# Designing a nanobody against an ArsR regulator

The target is a bacterial transcriptional regulator of the ArsR family.

Target sequence: MLEKSYKKMAEYFKALSHPTRIKIIELVAEKERCVCEMMEILNLDQSHISRHLTILRSMEIVEDRREGNRVFYNLKDRESLDLIQTVKKKFFD

Starting nanobody, numbered sequentially along the chain: QVQLVESGGGLVQAGGSLRLSCAASGFTVSDYNMWWYRQAPGKEREWVAAILTSGGSTWYADSVKGRFTISRDNAKNTVYLQMNSLKPEDTAVYYCNVIKYSGSGYAEDYWGQGTQVTVSA

Folding the sequences together gives this model.
Amino acid sequence: MLEKSYKKMAEYFKALSHPTRIKIIELVAEKERCVCEMMEILNLDQSHISRHLTILRSMEIVEDRREGNRVFYNLKDRESLDLIQTVKKKFFD
Amino acid sequence: QVQLVESGGGLVQAGGSLRLSCAASGFTVSDYNMWWYRQAPGKEREWVAAILTSGGSTWYADSVKGRFTISRDNAKNTVYLQMNSLKPEDTAVYYCNVIKYSGSGYAEDYWGQGTQVTVSA
């Protein structure tokens, strides 16, 4: 039974283990973003961004809301950002 | 440049209330998620409350839920933390925080200098 908890922890860390997903977390930590904004800022197509958002949403790191034909994302899990910021100290000036 | 200035702290008896203010300059508070953190002596800084850009949704740490309310006044470019039913364990330096994504491809944390809240028994 406790093995399910470790597996979920591993999936959480795996969700953070991609440069694009780290950047998405930072973008939505700043403010709510539509998919179109993230495509432009990251210079990636919609399918690429959507795949990463699906991974982050599945671990409840981001949440979406719909407004008309637009989908917007915001940070749901502040701890993911705090982890990222802590690790950044090792690699950024 | 981005500045955050907290105020409204002070000494208050248990059961009392305080309203903290975070005056922002260099950005428009309604365009960003805004956060309150606190740090008690000898402890790590901890998350307290957030107000999100998405419809003004608010989130609270379990330890303050029902007692604290975060809000903002866009005309004054200011975020507030209303603290009711204060307890000695609420004693801390309170900080407001904003994250801004740099055009250089990284996010930066901006913190105010903090305001001291002391709750006496």
């Amino acid at each position: 039974m406790l093995e399910k908890s470790y597996k979920k922890m591993a999936e959480y860390f795996k969700a953070l283990s991609h440069p694009t997903r780290i950047k998405i977390i930072e973008l939505v930590a700043e403010k709510e973003r539509c998919v179109c904004e993230m495509m432009e800022i990251l210079n990636l197509d919609q399918s690429h961004i959507s795949r990463h958002l699906t991974i982050l949403r599945s671990m409840e790191i981001v949440e979406d809301r719909r407004e008309g034909n637009r989908v917007f994302y915001n940070l749901k899990d502040r701890e993911s950002l705090d982890l990222i910021q802590t690790v950044k100290k090792k690699f950024f000036d | 440049q981005v500045q955050l200035v907290e105020s409204g702290g002070g000494l208050v008896q248990a059961g009392g209330s305080l309203r903290l203010s975070c005056a922002a300059s260099g950005f428009t508070v309604s365009d960003y998620n805004m956060w309150w953190y606190r740090q008690a002596p000898g402890k790590e800084r901890e998350w307290v409350a957030a107000i999100l850009t998405s419809g003004g949704s608010t989130w609270y740490a379990d330890s303050v839920k029902g007692r604290f309310t975060i809000s903002r006044d866009n005309a004054k470019n200011t975020v507030y933390l209303q603290m009711n039913s204060l307890k000695p364990e609420d004693t801390a330096v309170y900080y407001c925080n904003v994250i801004k994504y740099s055009g250089s491809g990284y996010a930066e944390d901006y913190w105010g200098q903090g305001t001291q809240v002391t709750v006496s028994a």

All structures and binding outcomes here are computed predictions, not laboratory measurements.

## CDR3 and the edge of CDR1

The binder's A107, in CDR3, rests against the target's E26 and hydrogen-bonds through its backbone to K88. Does A107→G make predicted binding better or worse?

Result: Worse, most likely, and no reliable pose emerges. Glycine removes the methyl group and probably loosens the loop.

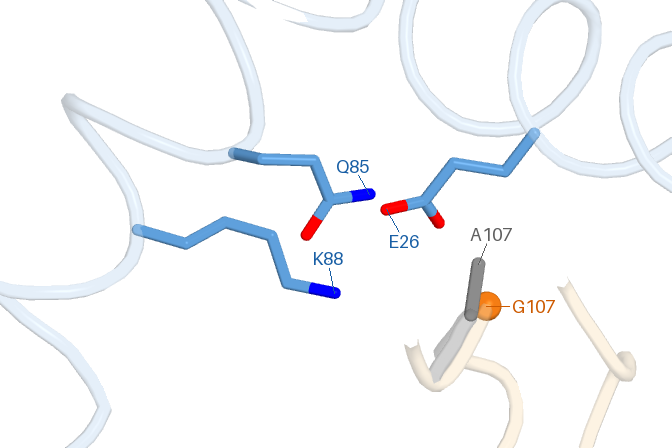
A107→G near the target's E26, Q85 and K88, with the old side chain gray, the new one orange and target residues blue. Dashes in these pictures mark polar contacts in a single prediction; the text follows the consensus of the predictions, so the two can differ.

In CDR1, the binder's D31 only grazes the target's K31. Does D31→Y improve predicted affinity?

Result: No, it drops sharply, with no dependable pose. So faint a contact explains little, though aspartate may shape the loop or offer a helpful charge near the lysine.

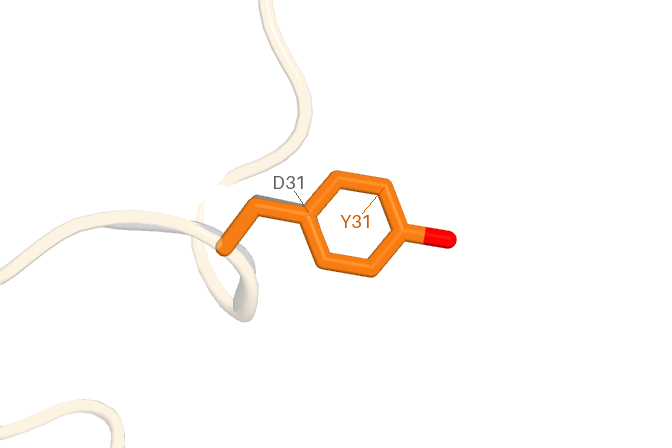
D31→Y laid onto the earlier pose, with no target residue close enough to draw.

The binder's E108, in CDR3, has no lasting contact with the target. What does E108→Y do to modelled binding?

Result: Nothing notable. Tyrosine finds no partner either, and the starting design remains the current lead.

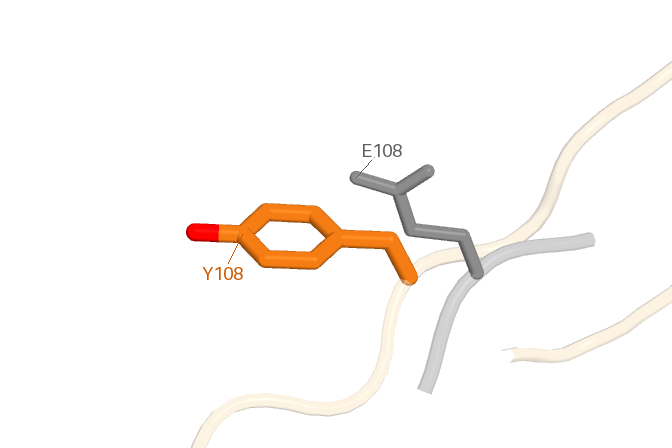
E108→Y, with no target residue near enough to show.

The binder's Y101, also in CDR3, lies against the target's L27 and I41, and its backbone hydrogen-bonds to E30. Is binding expected to get better or worse with Y101→P?

Result: Much worse, and the mutant cannot be placed reliably. Proline removes the aromatic ring and the backbone NH, so both packing and hydrogen bonding may suffer.

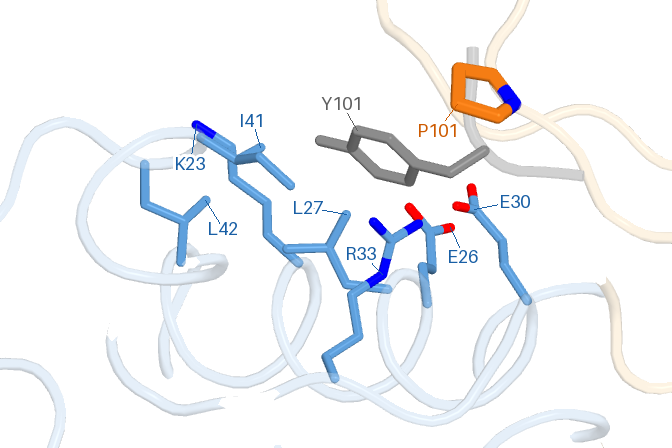
Y101→P among target residues including E26, L27, E30 and I41.

Near the base of CDR3, the binder's I99 touches the target's L81. Does I99→L raise predicted affinity?

Result: No, it holds steady, and the mutation is not kept. Leucine reaches the target's A29 and R78 as well as L81. The binder's Y106 gains contact with the target's K88, while its A107 loses a hydrogen bond to that lysine, so the changes may cancel.

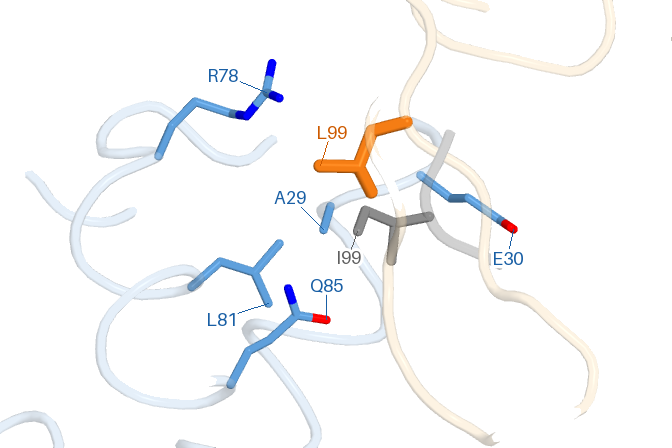
I99→L beside the target's A29, R78 and L81.

## CDR1 at the end of a target helix

The binder's N33 hydrogen-bonds to the target's N74 and to the backbone of V28 and A29. It also nestles against E30, and their backbones share a hydrogen bond. What does N33→E do to predicted binding?

Result: It weakens binding greatly, leaving no credible pose. Glutamate is longer, cannot donate hydrogen bonds as the amide does, and probably brings unwelcome negative charge to the backbone carbonyls at this helix end.

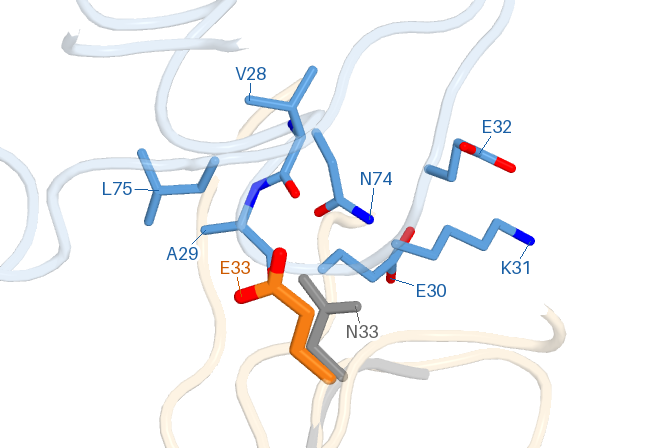
N33→E laid onto the earlier pose, near the target's V28, A29, E30 and N74.

The next mutant changes that same asparagine along with the binder's N97, a CDR3 residue hydrogen-bonded to the target's R78. Do N33→R and N97→S make predicted binding better or worse?

Result: Far worse, with no settled pose. Arginine may be too long for the site and serine too short to reach R78, but their effects cannot be separated.

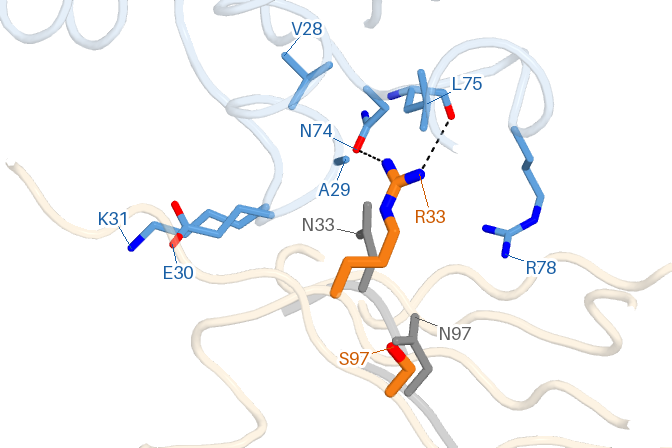
N33→R and N97→S with the target's V28, A29, E30, N74 and R78.

## CDR2 and its neighbouring loops

The binder's S54, in CDR2, brushes the target's E32, R65 and N74, while its K100, in CDR3, skims the target's E30. Do S54→R and K100→R improve predicted affinity?

Result: Yes, and this mutant becomes the current lead. R54 forms a salt bridge with the target's E37 and leans on F72, and the binder's Y32 gains contact with the target's K31. R100 still only skims E30. The longer reach at 54 is a plausible reason, though neither mutation is tried alone.

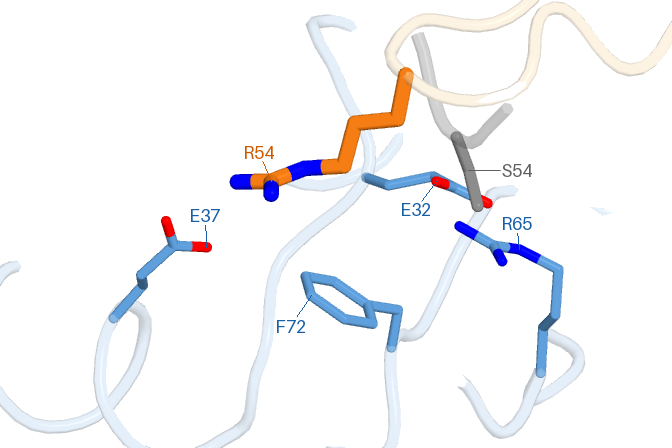
S54→R near the target's E32, E37, R65 and F72, with the old binder laid onto the new pose.

In the current lead, the binder's N33 still holds the target's backbone from V28 to E30, and its Y101 contacts the target's E26, L27, E30 and I41. What do N33→Y and Y101→F do to modelled binding?

Result: They weaken it severely, and no trustworthy pose remains. A bulky ring at 33 seems more disruptive than a missing hydroxyl at 101, but either could contribute.

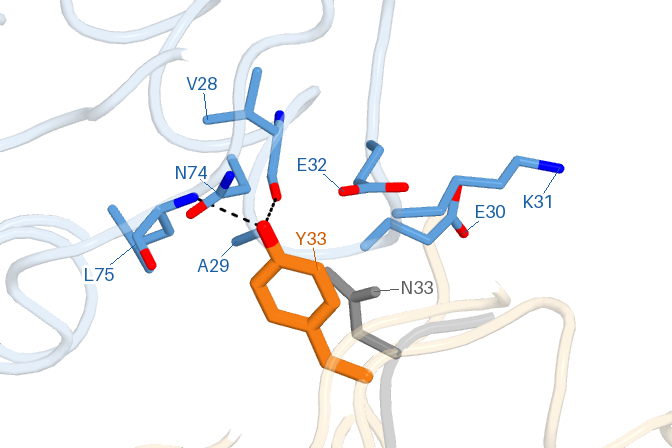
N33→Y beside the target's V28, A29, E30 and K31.

The binder's R54 engages the target's E37 and F72, and its I99 meets the target's L81. Is binding expected to get better or worse with R54→S and I99→D?

Result: Much worse, without a reliable pose. Serine cannot make the salt bridge, and aspartate puts a charge against a leucine. Since the starting design tolerates serine at 54, the aspartate is the stronger suspect.

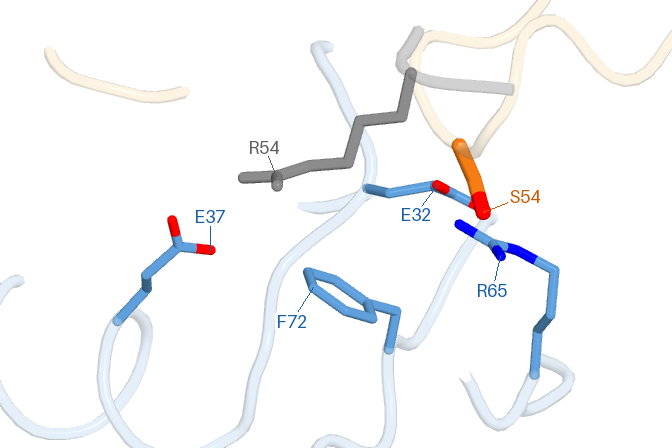
R54→S laid onto the earlier pose, near the target's E32, E37, R65 and F72.

Consider the binder's N33, with its bonds to the target's backbone, together with R54 and its salt bridge. Do N33→D and R54→S improve predicted affinity?

Result: No, it falls steeply and the pose becomes uncertain. Aspartate matches asparagine in size but lacks its donor group, which suggests that shape alone is not enough at 33. The change at 54 may add to the loss.

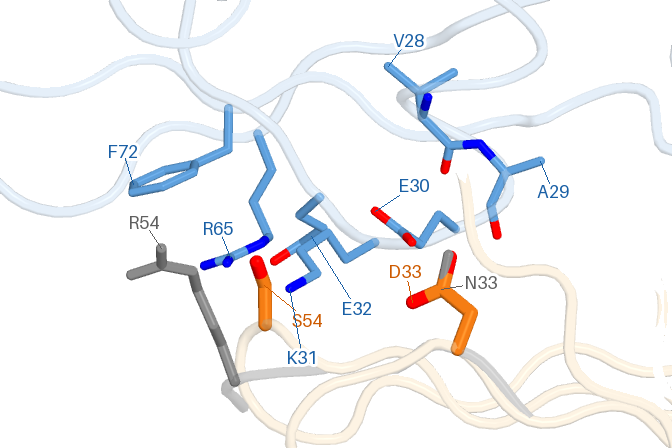
N33→D and R54→S laid onto the earlier pose, with the target's V28, A29, E30, R65 and F72.

The binder's S57, in CDR2, makes no stable contact, and its R100 hardly meets the target's E30. What do S57→K and R100→F do to predicted binding?

Result: They strengthen it, and both carry forward into the current lead. K57 forms a salt bridge with E63 on a target strand, while F100 stays marginal. The binder's Y101 now packs against the target's E30, and its A107 gains a backbone hydrogen bond to Q85. The binder's Y32 and Y101 lose the target's K31 and I41, respectively. The new charge pair may explain the gain, but it is not isolated.

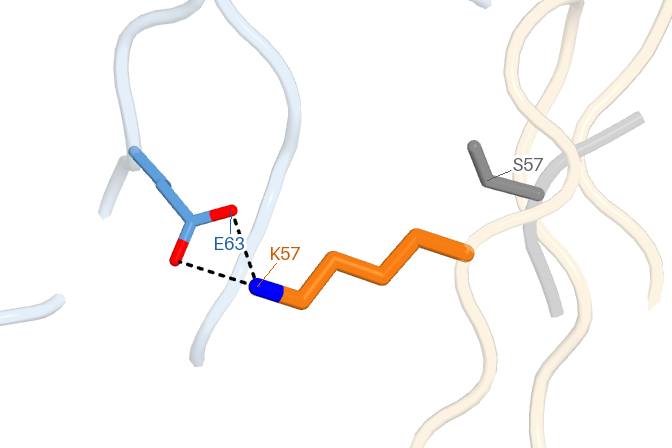
S57→K beside the target's E63.

The binder's W59, in CDR2, lies against the target's E63 and K76, and its N33 remains bonded to the target's backbone. Do N33→E and W59→F make predicted binding better or worse?

Result: Far worse, with no convincing pose. N33→E was very damaging alone earlier, so this says little about the smaller ring at 59.

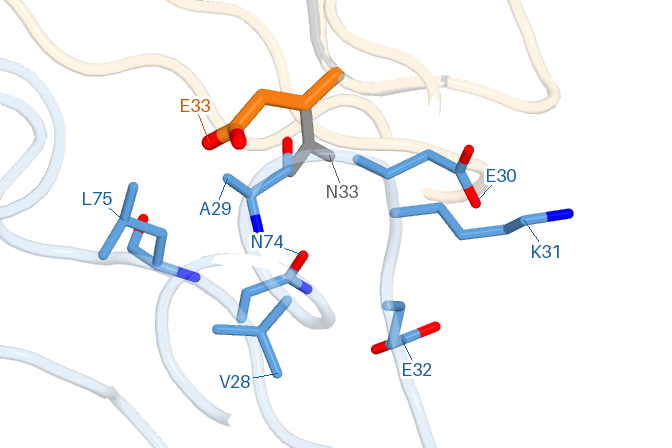
N33→E laid onto the earlier pose, near the target's V28, A29, E30 and N74.

## Around the target's E30 and K31

The binder's D31 still makes only glancing contact with the target's K31. Does D31→F improve predicted affinity?

Result: No, it drops heavily, and the mutant finds no dependable pose. Both aromatic replacements now fare alike, although the contacts do not show why.

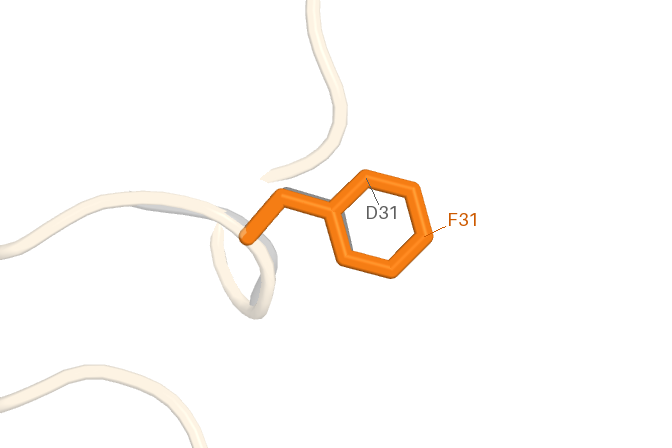
D31→F laid onto the earlier pose, with no target residue within drawing range.

The binder's Y32, in CDR1, rests on the target's E30, which its F100 only brushes. What do Y32→E and F100→R do to modelled binding?

Result: They weaken it greatly, and no clear pose survives. An earlier lead carried R100, so suspicion falls on position 32, where a ring gives way to a negative charge beside a target glutamate.

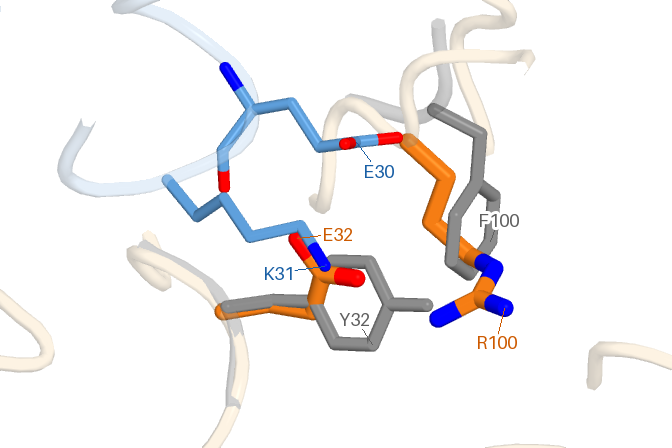
Y32→E and F100→R laid onto the earlier pose, beside the target's E30 and K31.

In the current lead, the binder's R54 sits near the target's R65, a like charge, while its N33 holds the helix end. Is binding expected to get better or worse with N33→R and R54→N?

Result: Much worse, again without a reliable pose. Any relief of repulsion at 54 is probably outweighed by losing the compact amide at 33.

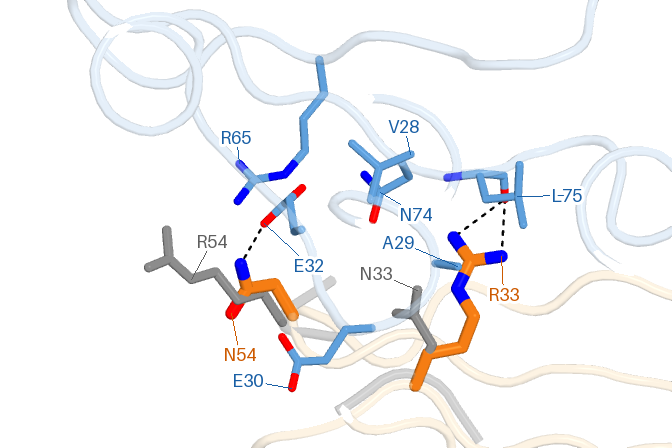
N33→R and R54→N among target residues including V28, A29, E30, E32 and R65.

Return to the binder's Y32, lying on the target's E30, and F100 at its fringe. Do Y32→A and F100→L raise predicted affinity?

Result: No, it falls sharply, with no credible pose. Neither mutation adds a charge, so the ring at 32 may matter in itself, though leucine at 100 could share the blame.

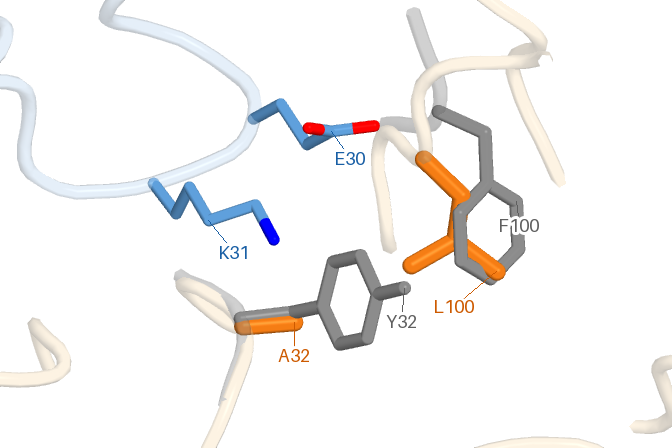
Y32→A and F100→L laid onto the earlier pose, near the target's E30 and K31.

## The base of CDR3

The binder's I99 now touches the target's A29, E30, R78 and L81. What does I99→V do to predicted binding?

Result: It strengthens binding, and the mutation is kept. Valine retains A29 and L81 but gives up E30 and R78, while the binder's framework residue Y37 gains packing against the target's D82. A smaller hydrophobic side chain may let the surfaces settle together more comfortably.

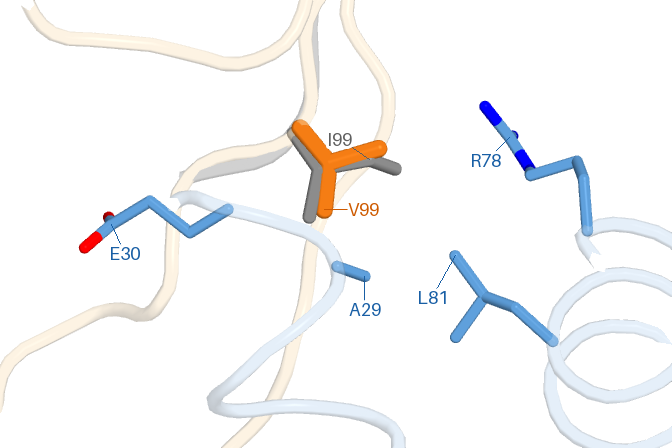
I99→V with the target's A29, E30, R78 and L81.

## What this target wants

The best design overall carries S54→R, S57→K, I99→V and K100→F. It has a confidently modelled interface and is predicted to bind far better than the starting nanobody.

Final sequence: QVQLVESGGGLVQAGGSLRLSCAASGFTVSDYNMWWYRQAPGKEREWVAAILTRGGKTWYADSVKGRFTISRDNAKNTVYLQMNSLKPEDTAVYYCNVVFYSGSGYAEDYWGQGTQVTVSA

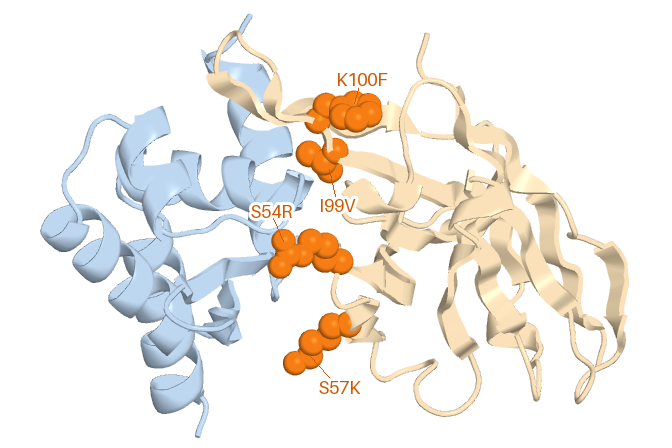
The final complex, with the target pale blue, the binder pale orange and side chains that differ from the start as orange spheres.

The predictions favor a small, neutral hydrogen-bond donor facing the target's V28 to E30 backbone. Every mutant that replaces the binder's N33 fares far worse, although only glutamate is tried alone. Nearby, they favor keeping the binder's D31 and aromatic side chains at 32 and 101, where the rings cover the target's E26, L27 and E30.

The target's A29 and L81 suit a compact hydrophobic residue at binder position 99, with valine preferred to isoleucine or leucine. The target's R78 is held by the binder's W35, Y37, N97 and D109, a cluster that is largely untested. Alanine at binder position 107 packs against the target's E26, with backbone bonds to E26, Q85 and K88.

In CDR2, the predictions favor long, positive side chains that reach target glutamates. The binder's K57 pairs with E63, and its R54 pairs with E32 in the final model, though that partner varies between designs. Binder positions 100 and 108 contribute little direct contact and appear more tolerant.

The predictions argue against aromatics at binder position 31, charge or bulk at 33, proline at 101 and glycine at 107. Less certainly, they also discourage losing the ring at 32 or placing an acid at 99.